# Mutating an antibody Fv against a Thiothrix death-on-curing toxin

The starting design is an antibody Fv of 227 residues that has no reliable placement on its target, a type II toxin-antitoxin system death-on-curing family toxin from Thiothrix. Every structure and outcome here is a model's prediction, and none comes from an experiment.

Target sequence: MMEFVLLTVEDVEYLHEQVLYPGELVGFAGDKSLAGVLARVENRLAYGLLSDVFELAATYAVVLAVGHVFNDGNKRTAFAAMNISLVLNGIEPTFDVMEAADLMVKAAQGHMDEPALAEWLRQQVYPTA

Starting design: VH: EVQLVQSGAEVKKPGESLKISCKASGYNFTYHVIGWVRQMPGKGLEWMGIIFPGKSVIRYSPSFQGQVTISADKSISTAYLQWSSLKASDTAMYYCARLNPVGDDLDYWGQGTLVTVSS VL: DIQMTQSPSSLSASVGDRVTITCQASQDIIDFFNWYQQKPGKAPKLLIYDATDLETGVPSRFSGSGSGTDFTLTISSLQPEDIATYYCQQSKLLTQMTFGQGTKVEIK

Predicted complex (target, then binder):
């Protein structure tokens, strides 16, 4: 049984607080549910839809960027969650930060698939020889 | 543009086999889950099951387990729904639909395949 | 399994009226909840996902609210093209997704 270290609601709230600039609004937008967003990741894992840590990290990035859970800092929180999920599961992030930021913008617009982001992450860490 | 194009209407007799198709285009077929939905005449929507072609994952709703076979051919981006022996109660409209990669909603639907089974 | 109960089963309203459709889940589904519109003779179309989020291209007169077990679809000003049957759906159990029985909306 493949077992991953998962992010909790508390983990993501902490990351959100860390990425805000002065003057930005802390907390949730309207009646959005962070628990629901994270449960989607867990469900995909439970149904066998995620096979490795890169797919897990990419899924966190996309669901948080598109989910609009927070008033501010959604893309930055999504990026932080992606990074931290890799680190917690033994992968050191080696990707280009500016390219990753562009992908977060695409994800927030609904223009980025989790599988495509996972493959990009995988190729950044393990370039094909 | 994402499209799911289903095979044409079918008129069958009880006991006959049938395989209907759902051809996907405009996206990478192996990246998305496809589900099947039944709508009996004048009735609501019923979830039948899913296939994730990229990982060969197939799951059935309990009501349909053993009643139908869900499959896919990745080489032609096509999902299938199949009966080995049709019953009159299988008369319905059948839809394929794509699961949203961000959520768990069905964001694109095929046009439907009407299956009529009459004795 | 998770049962979804819609109310009302049908309604008739005038153009411009505010229309409200409710759906109850038999257990807590958080926001694993979607609304679909099915016009006569057509395939269903996603209107609202994650209980509150409008799908691209859906008019702003449609809105969704609720979480947990109680969910509401609101049409702020009913239009002739909104004649359809509306279905709620829970998506918490991917292999056991269930739809409400539908609410038929007509113009009187």

Residues are numbered sequentially along each chain, without an antibody numbering scheme.

## Round 1: heavy-chain Phe52His/Lys55Ala/Gly103Ser

Two mutations fall in CDR-H2 and one in CDR-H3, at residues with no defined contacts. The variant shows reduced predicted binding. Its placement is also uncertain, so contacts cannot explain the loss, and the starting design stays.

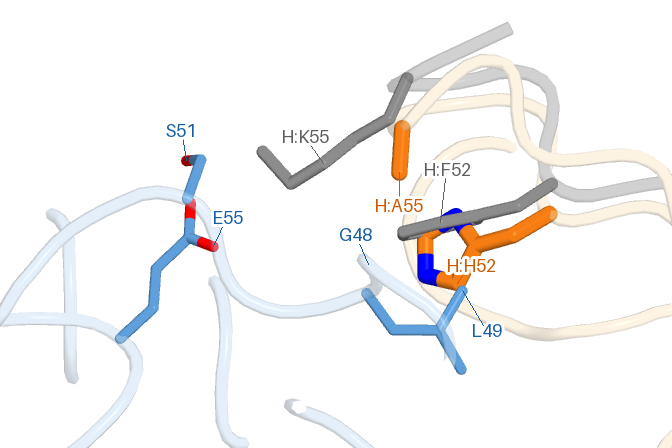
Heavy-chain Phe52His/Lys55Ala, with old side chains gray, new ones orange, and target Gly48, Leu49, Ser51 and Glu55 blue. Here and below, any dashes link polar atoms that lie close in one sampled model; the text follows the consensus of the predictions, so the two can differ.

## Round 2: heavy-chain Pro101Leu, light-chain Lys92Pro

CDR-H3 loses a proline and CDR-L3 gains one, neither at an established contact. Given these mutations, the model expects diminished binding. Moving prolines can reshape loops, but no dependable complex emerges to test that idea, and both mutations are dropped.

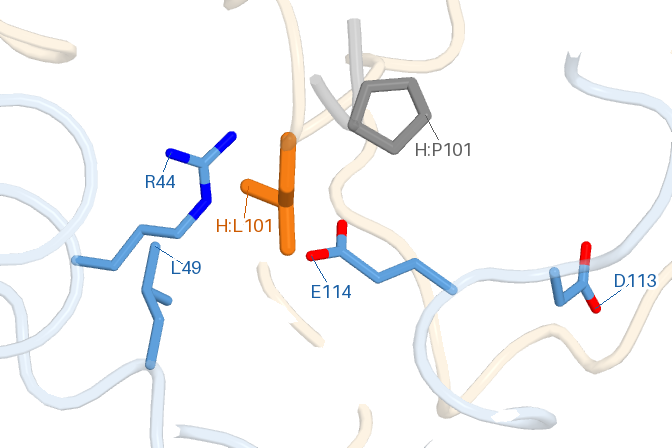
Heavy-chain Pro101Leu with target Arg44, Leu49, Asp113 and Glu114.

## Round 3: heavy-chain Lys55Leu, light-chain Ile30Arg/Leu93Val

CDR-H2 loses a positive charge, CDR-L1 gains one, and a CDR-L3 side chain shortens, all at residues without clear partners. Modelled with the target, the variant seems a weaker binder. Its position remains too doubtful to suggest why, and it is set aside.

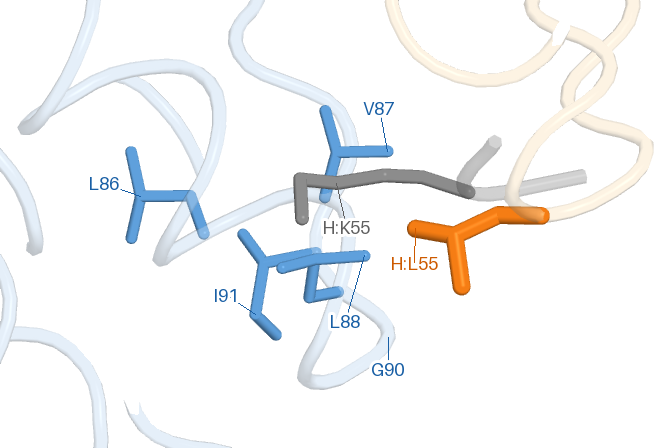
Heavy-chain Lys55Leu, with the old binder laid onto the new pose, beside target Leu86, Val87, Leu88, Gly90 and Ile91.

## Round 4: heavy-chain Phe52Ile/Val57Thr, light-chain Phe32Asp

These mutations remove aromatic rings from CDR-H2 and CDR-L1 and add polarity where no contacts are defined. The variant shows reduced binding in the prediction. Again there is no trustworthy interface to interpret, and the starting design stays.

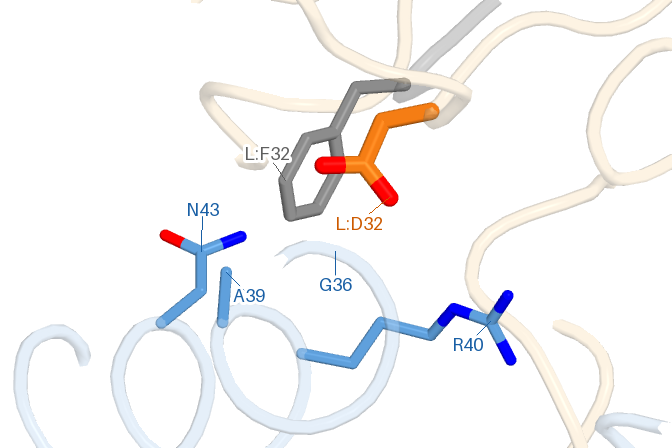
Light-chain Phe32Asp with target Gly36, Ala39, Arg40 and Asn43.

## Round 5: heavy-chain Val102Thr, light-chain Phe32His

Two hydrophobic residues in CDR-H3 and CDR-L1, neither with an assigned partner, become more polar. Given this pair, the model expects diminished binding. The complex is still unsettled, leaving the cause unknown, and the variant is dropped.

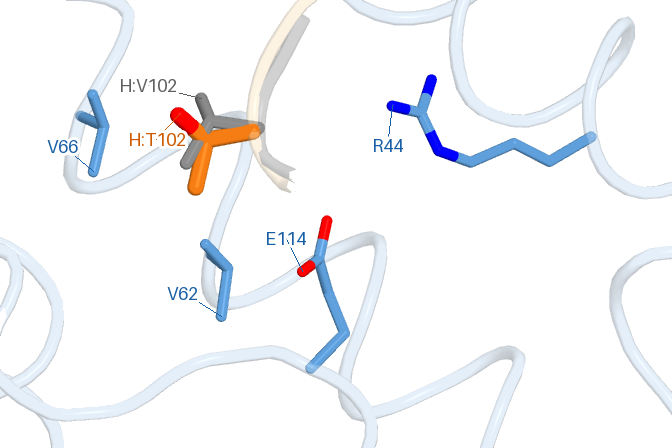
Heavy-chain Val102Thr with target Arg44, Val62, Val66 and Glu114.

## Round 6: heavy-chain Pro101Ser

A CDR-H3 proline with no defined contacts becomes serine. Modelled in complex, the variant seems a far stronger binder, and it becomes the best design so far.

The Fv now has a credible placement. Heavy-chain Ser101 hydrogen-bonds to target Glu114 and, through its backbone, to target Arg44. Serine probably frees the loop from proline's constraint while offering a small polar group to a charged patch. Leucine did not settle the complex in round 2, suggesting that removing proline is insufficient, although a second mutation clouds that comparison.

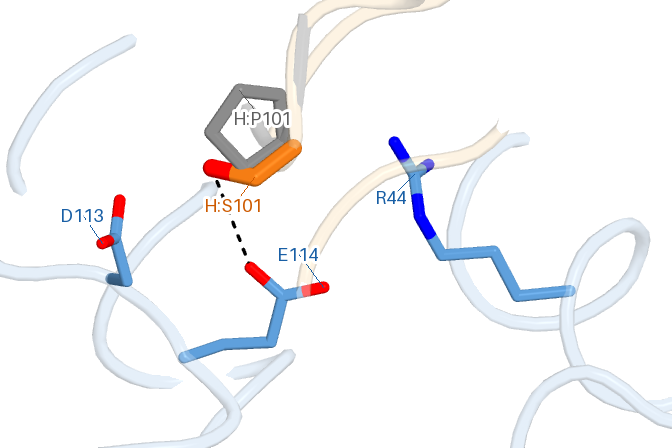
Heavy-chain Pro101Ser with target Arg44, Asp113 and Glu114.

## Round 7: heavy-chain Tyr31His, light-chain Ile30Tyr/Phe32His

Heavy-chain Tyr31, in CDR-H1, rests against target Asp113, Pro115 and Ala116. Light-chain Ile30 touches target Gly36, and light-chain Phe32 lies against target Ala39 and Arg40. The variant shows improved predicted binding, and all three mutations carry forward.

Heavy-chain His31 loses target Ala116 but adds a hydrogen bond to Asp113. Light-chain Tyr30 covers target Ala35 and Gly36. Light-chain His32 contacts target Gly36 and Arg40 and hydrogen-bonds to the glycine's backbone. These gains plausibly outweigh a lost hydrogen bond from the light-chain Asp31 backbone to target Arg40, but this round cannot divide the credit.

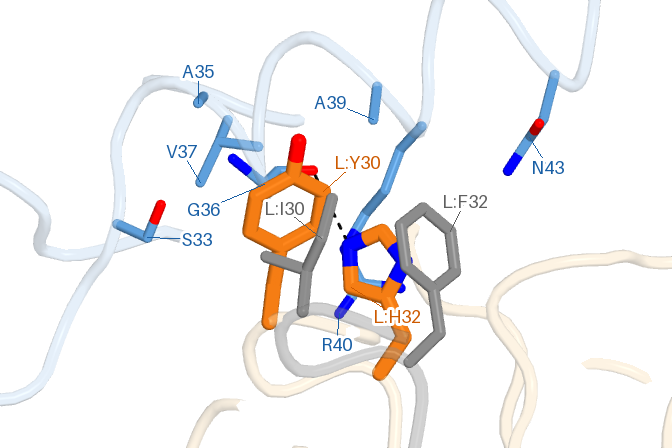
Light-chain Ile30Tyr/Phe32His with target residues including Ala35, Gly36, Ala39 and Arg40.

## Round 8: light-chain Asp31Gly/Thr52Val/Leu94Ile

Light-chain Asp31 forms salt bridges with target Lys32 and Arg40. Thr52 in CDR-L2 only grazes target Asp31 and Lys32, while Leu94 in CDR-L3 holds target Tyr47 through packing and a backbone hydrogen bond. Given these mutations, the model expects greatly diminished binding, and none is kept.

The Fv loses its reliable placement. Removing an acid from between two positive residues is a plausible cause, but isoleucine's branching near the backbone could also disturb CDR-L3, and the three effects cannot be separated.

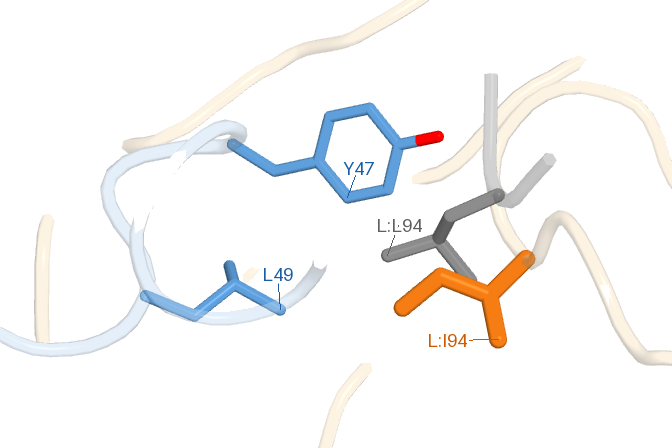
Light-chain Leu94Ile with target Tyr47 and Leu49.

## Round 9: light-chain Tyr30Ile

Light-chain Tyr30, which lies over target Ala35 and Gly36, reverts to isoleucine. Modelled with the target, this variant seems a weaker binder, so tyrosine stays.

Isoleucine reaches only target Gly36. New contacts, from the heavy-chain Asn100 backbone to target Arg44 and from light-chain His32 to target Ala39, do not compensate. Tyrosine may fit this helix of small residues better than the beta-branched isoleucine does.

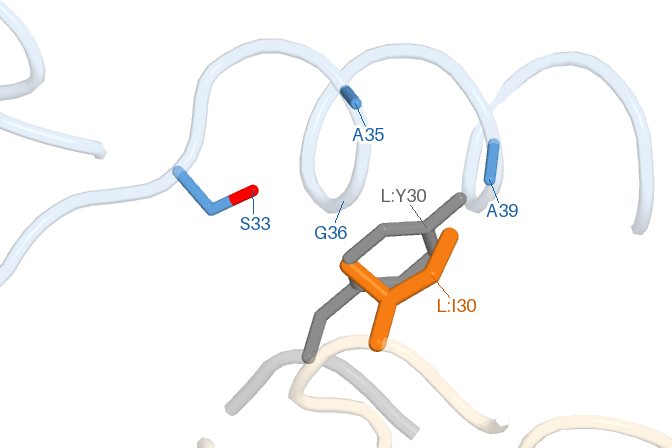
Light-chain Tyr30Ile with target Ser33, Ala35, Gly36 and Ala39.

## Round 10: heavy-chain Gly103Thr, light-chain Thr95Asp

The backbone of heavy-chain Gly103 hydrogen-bonds to target Arg44, and Thr95 in CDR-L3 touches target Tyr47. The variant shows improved computed binding and becomes the best design so far.

The heavy-chain Thr103 backbone bonds to target Arg40 instead, and light-chain Asp95 adds a hydrogen bond to target Tyr47. Heavy-chain Val102 gains contact with target Val63, and the bond from heavy-chain Ser101 to target Glu114 is regained. Heavy-chain Arg59 trades a hydrogen bond to the target Tyr47 backbone for packing, while light-chain Asp31 loses its salt bridge to target Arg40. The benefit may come from this broader adjustment, with neither mutation isolated.

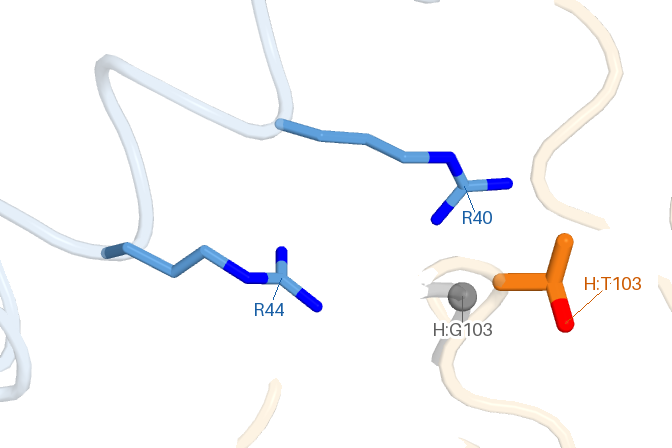
Heavy-chain Gly103Thr with target Arg40 and Arg44.

## Round 11: heavy-chain Val102Thr

Heavy-chain Val102 sits against target Val63 and Val66. Given threonine here, the model expects essentially unaltered binding, so valine stays.

The similarly shaped threonine keeps both contacts, touches target Val62 and hydrogen-bonds to target Glu114. That bond may only repay the cost of placing a hydroxyl beside hydrophobic residues.

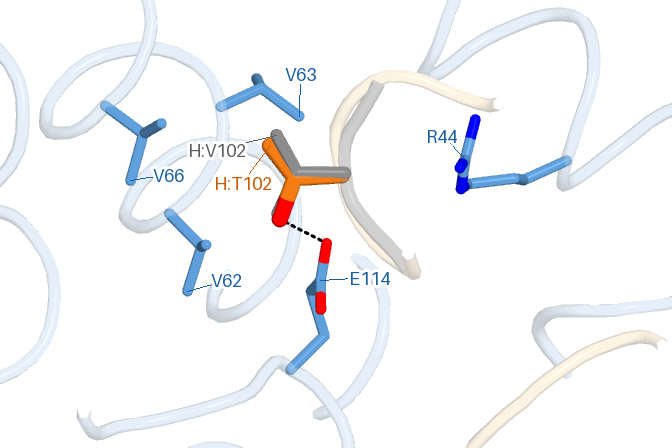
Heavy-chain Val102Thr with target Arg44, Val62, Val63, Val66 and Glu114.

## Round 12: heavy-chain His31Tyr, light-chain Tyr30Leu/Lys92Arg

Heavy-chain His31 touches target Asp113 and Pro115, hydrogen-bonding to the former. Light-chain Tyr30 now spans target Ala35, Gly36 and Ala39, and the light-chain Lys92 backbone bonds to target Asn43. Modelled in complex, the variant seems no different as a binder and is not adopted.

Heavy-chain Tyr31 keeps the packing without the hydrogen bond, and light-chain Arg92 preserves the backbone bond. Light-chain Leu30 reaches only target Gly36, while light-chain His32 picks up target Ala39. Isoleucine made similar contacts in round 9 and fared worse, so coverage alone cannot explain that position. Leucine's shape may be better tolerated, or the other mutations may compensate.

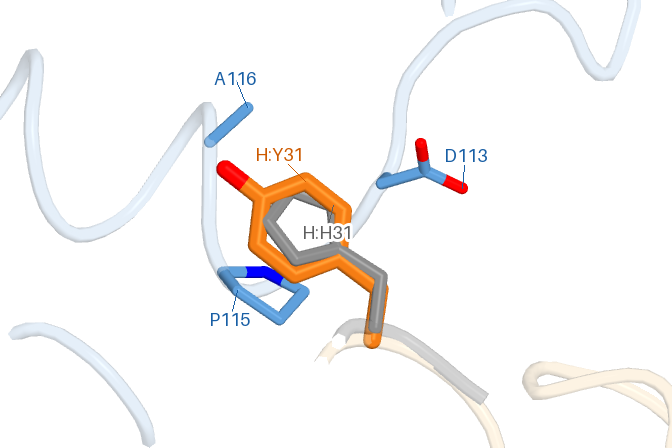
Heavy-chain His31Tyr with target Asp113, Pro115 and Ala116.

## Round 13: heavy-chain Phe52Leu, light-chain Leu93Val

Heavy-chain Phe52 presses against target Leu49, while light-chain Leu93 only brushes target Tyr47. The variant shows reduced predicted binding and is discarded.

Both replacements keep the same partners, so the contacts do not explain the loss. The ring may cover target Leu49 better, or valine may alter the shape of CDR-L3.

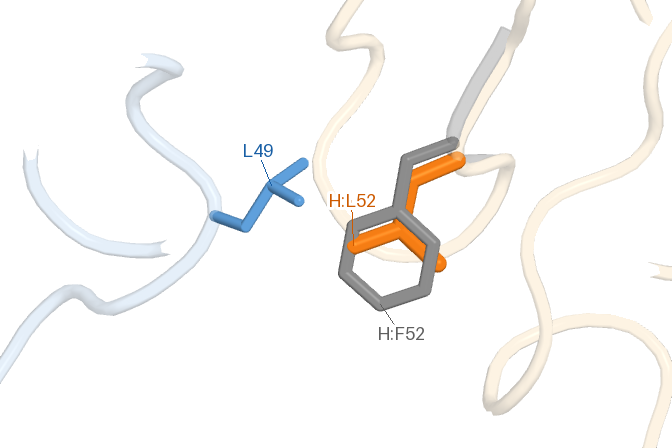
Heavy-chain Phe52Leu with target Leu49.

## Round 14: light-chain Ser91Asp

Light-chain Ser91, in CDR-L3, has no lasting contact with the target. Given aspartate here, the model expects about the same binding, so serine stays.

The aspartate forms a salt bridge with target Arg40, but light-chain Leu94 loses its backbone hydrogen bond to target Tyr47. The changes may cancel, or an arginine that already has acidic partners may gain little from another.

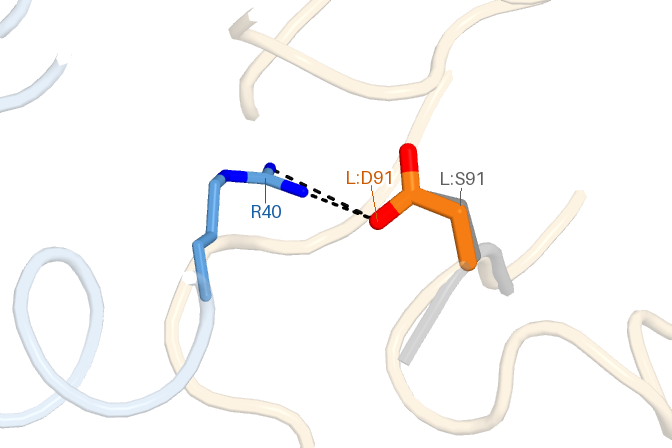
Light-chain Ser91Asp with target Arg40.

## The final design and what the target wants

The best design overall comes from round 10 and is predicted to bind far better than the start, with a confidently modelled interface. It carries heavy-chain Tyr31His/Pro101Ser/Gly103Thr and light-chain Ile30Tyr/Phe32His/Thr95Asp.

Final design: VH: EVQLVQSGAEVKKPGESLKISCKASGYNFTHHVIGWVRQMPGKGLEWMGIIFPGKSVIRYSPSFQGQVTISADKSISTAYLQWSSLKASDTAMYYCARLNSVTDDLDYWGQGTLVTVSS VL: DIQMTQSPSSLSASVGDRVTITCQASQDIYDHFNWYQQKPGKAPKLLIYDATDLETGVPSRFSGSGSGTDFTLTISSLQPEDIATYYCQQSKLLDQMTFGQGTKVEIK

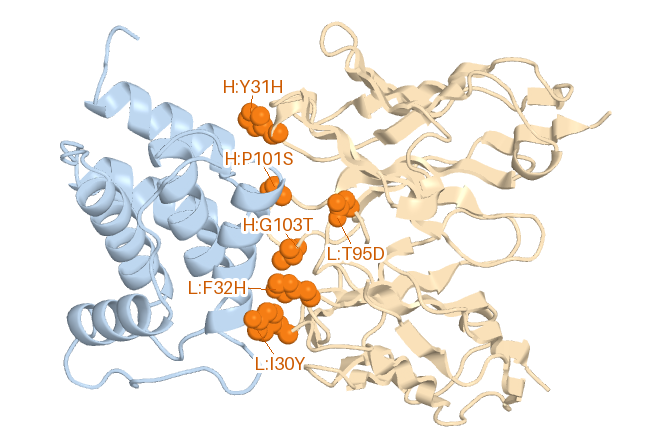
The whole final complex, with the target pale blue, the binder pale orange, and side chains that differ from the start as orange spheres.

The predictions most clearly favor a small polar serine at heavy-chain 101, facing target Arg44 and Glu114. Beside it, heavy-chain 102 accepts valine or threonine against target Val63 and Val66. The target's arginines take acidic and backbone partners: heavy-chain Asp104 pairs with Arg40 and Arg44, and light-chain Asp50 and the heavy-chain Thr103 backbone also engage Arg40.

Along the helix at target Gly36, the predictions favor tyrosine over isoleucine at light-chain 30, with a hydrogen-bonding histidine at light-chain 32. Light-chain Leu94 and Asp95 offer packing and hydrogen bonds to target Tyr47. Heavy-chain Phe52, Lys55 and Val57 cover target Leu49, and the lysine also pairs with target Glu55. Heavy-chain 31 appears to tolerate histidine or tyrosine.

The predictions argue against proline at heavy-chain 101 and, strongly, against light-chain Asp31Gly/Thr52Val/Leu94Ile as a group. They also disfavor shrinking heavy-chain Phe52 and light-chain Leu93 together. An extra hydrogen bond or salt bridge does not by itself improve predicted binding, so each should be weighed against what it buries or displaces.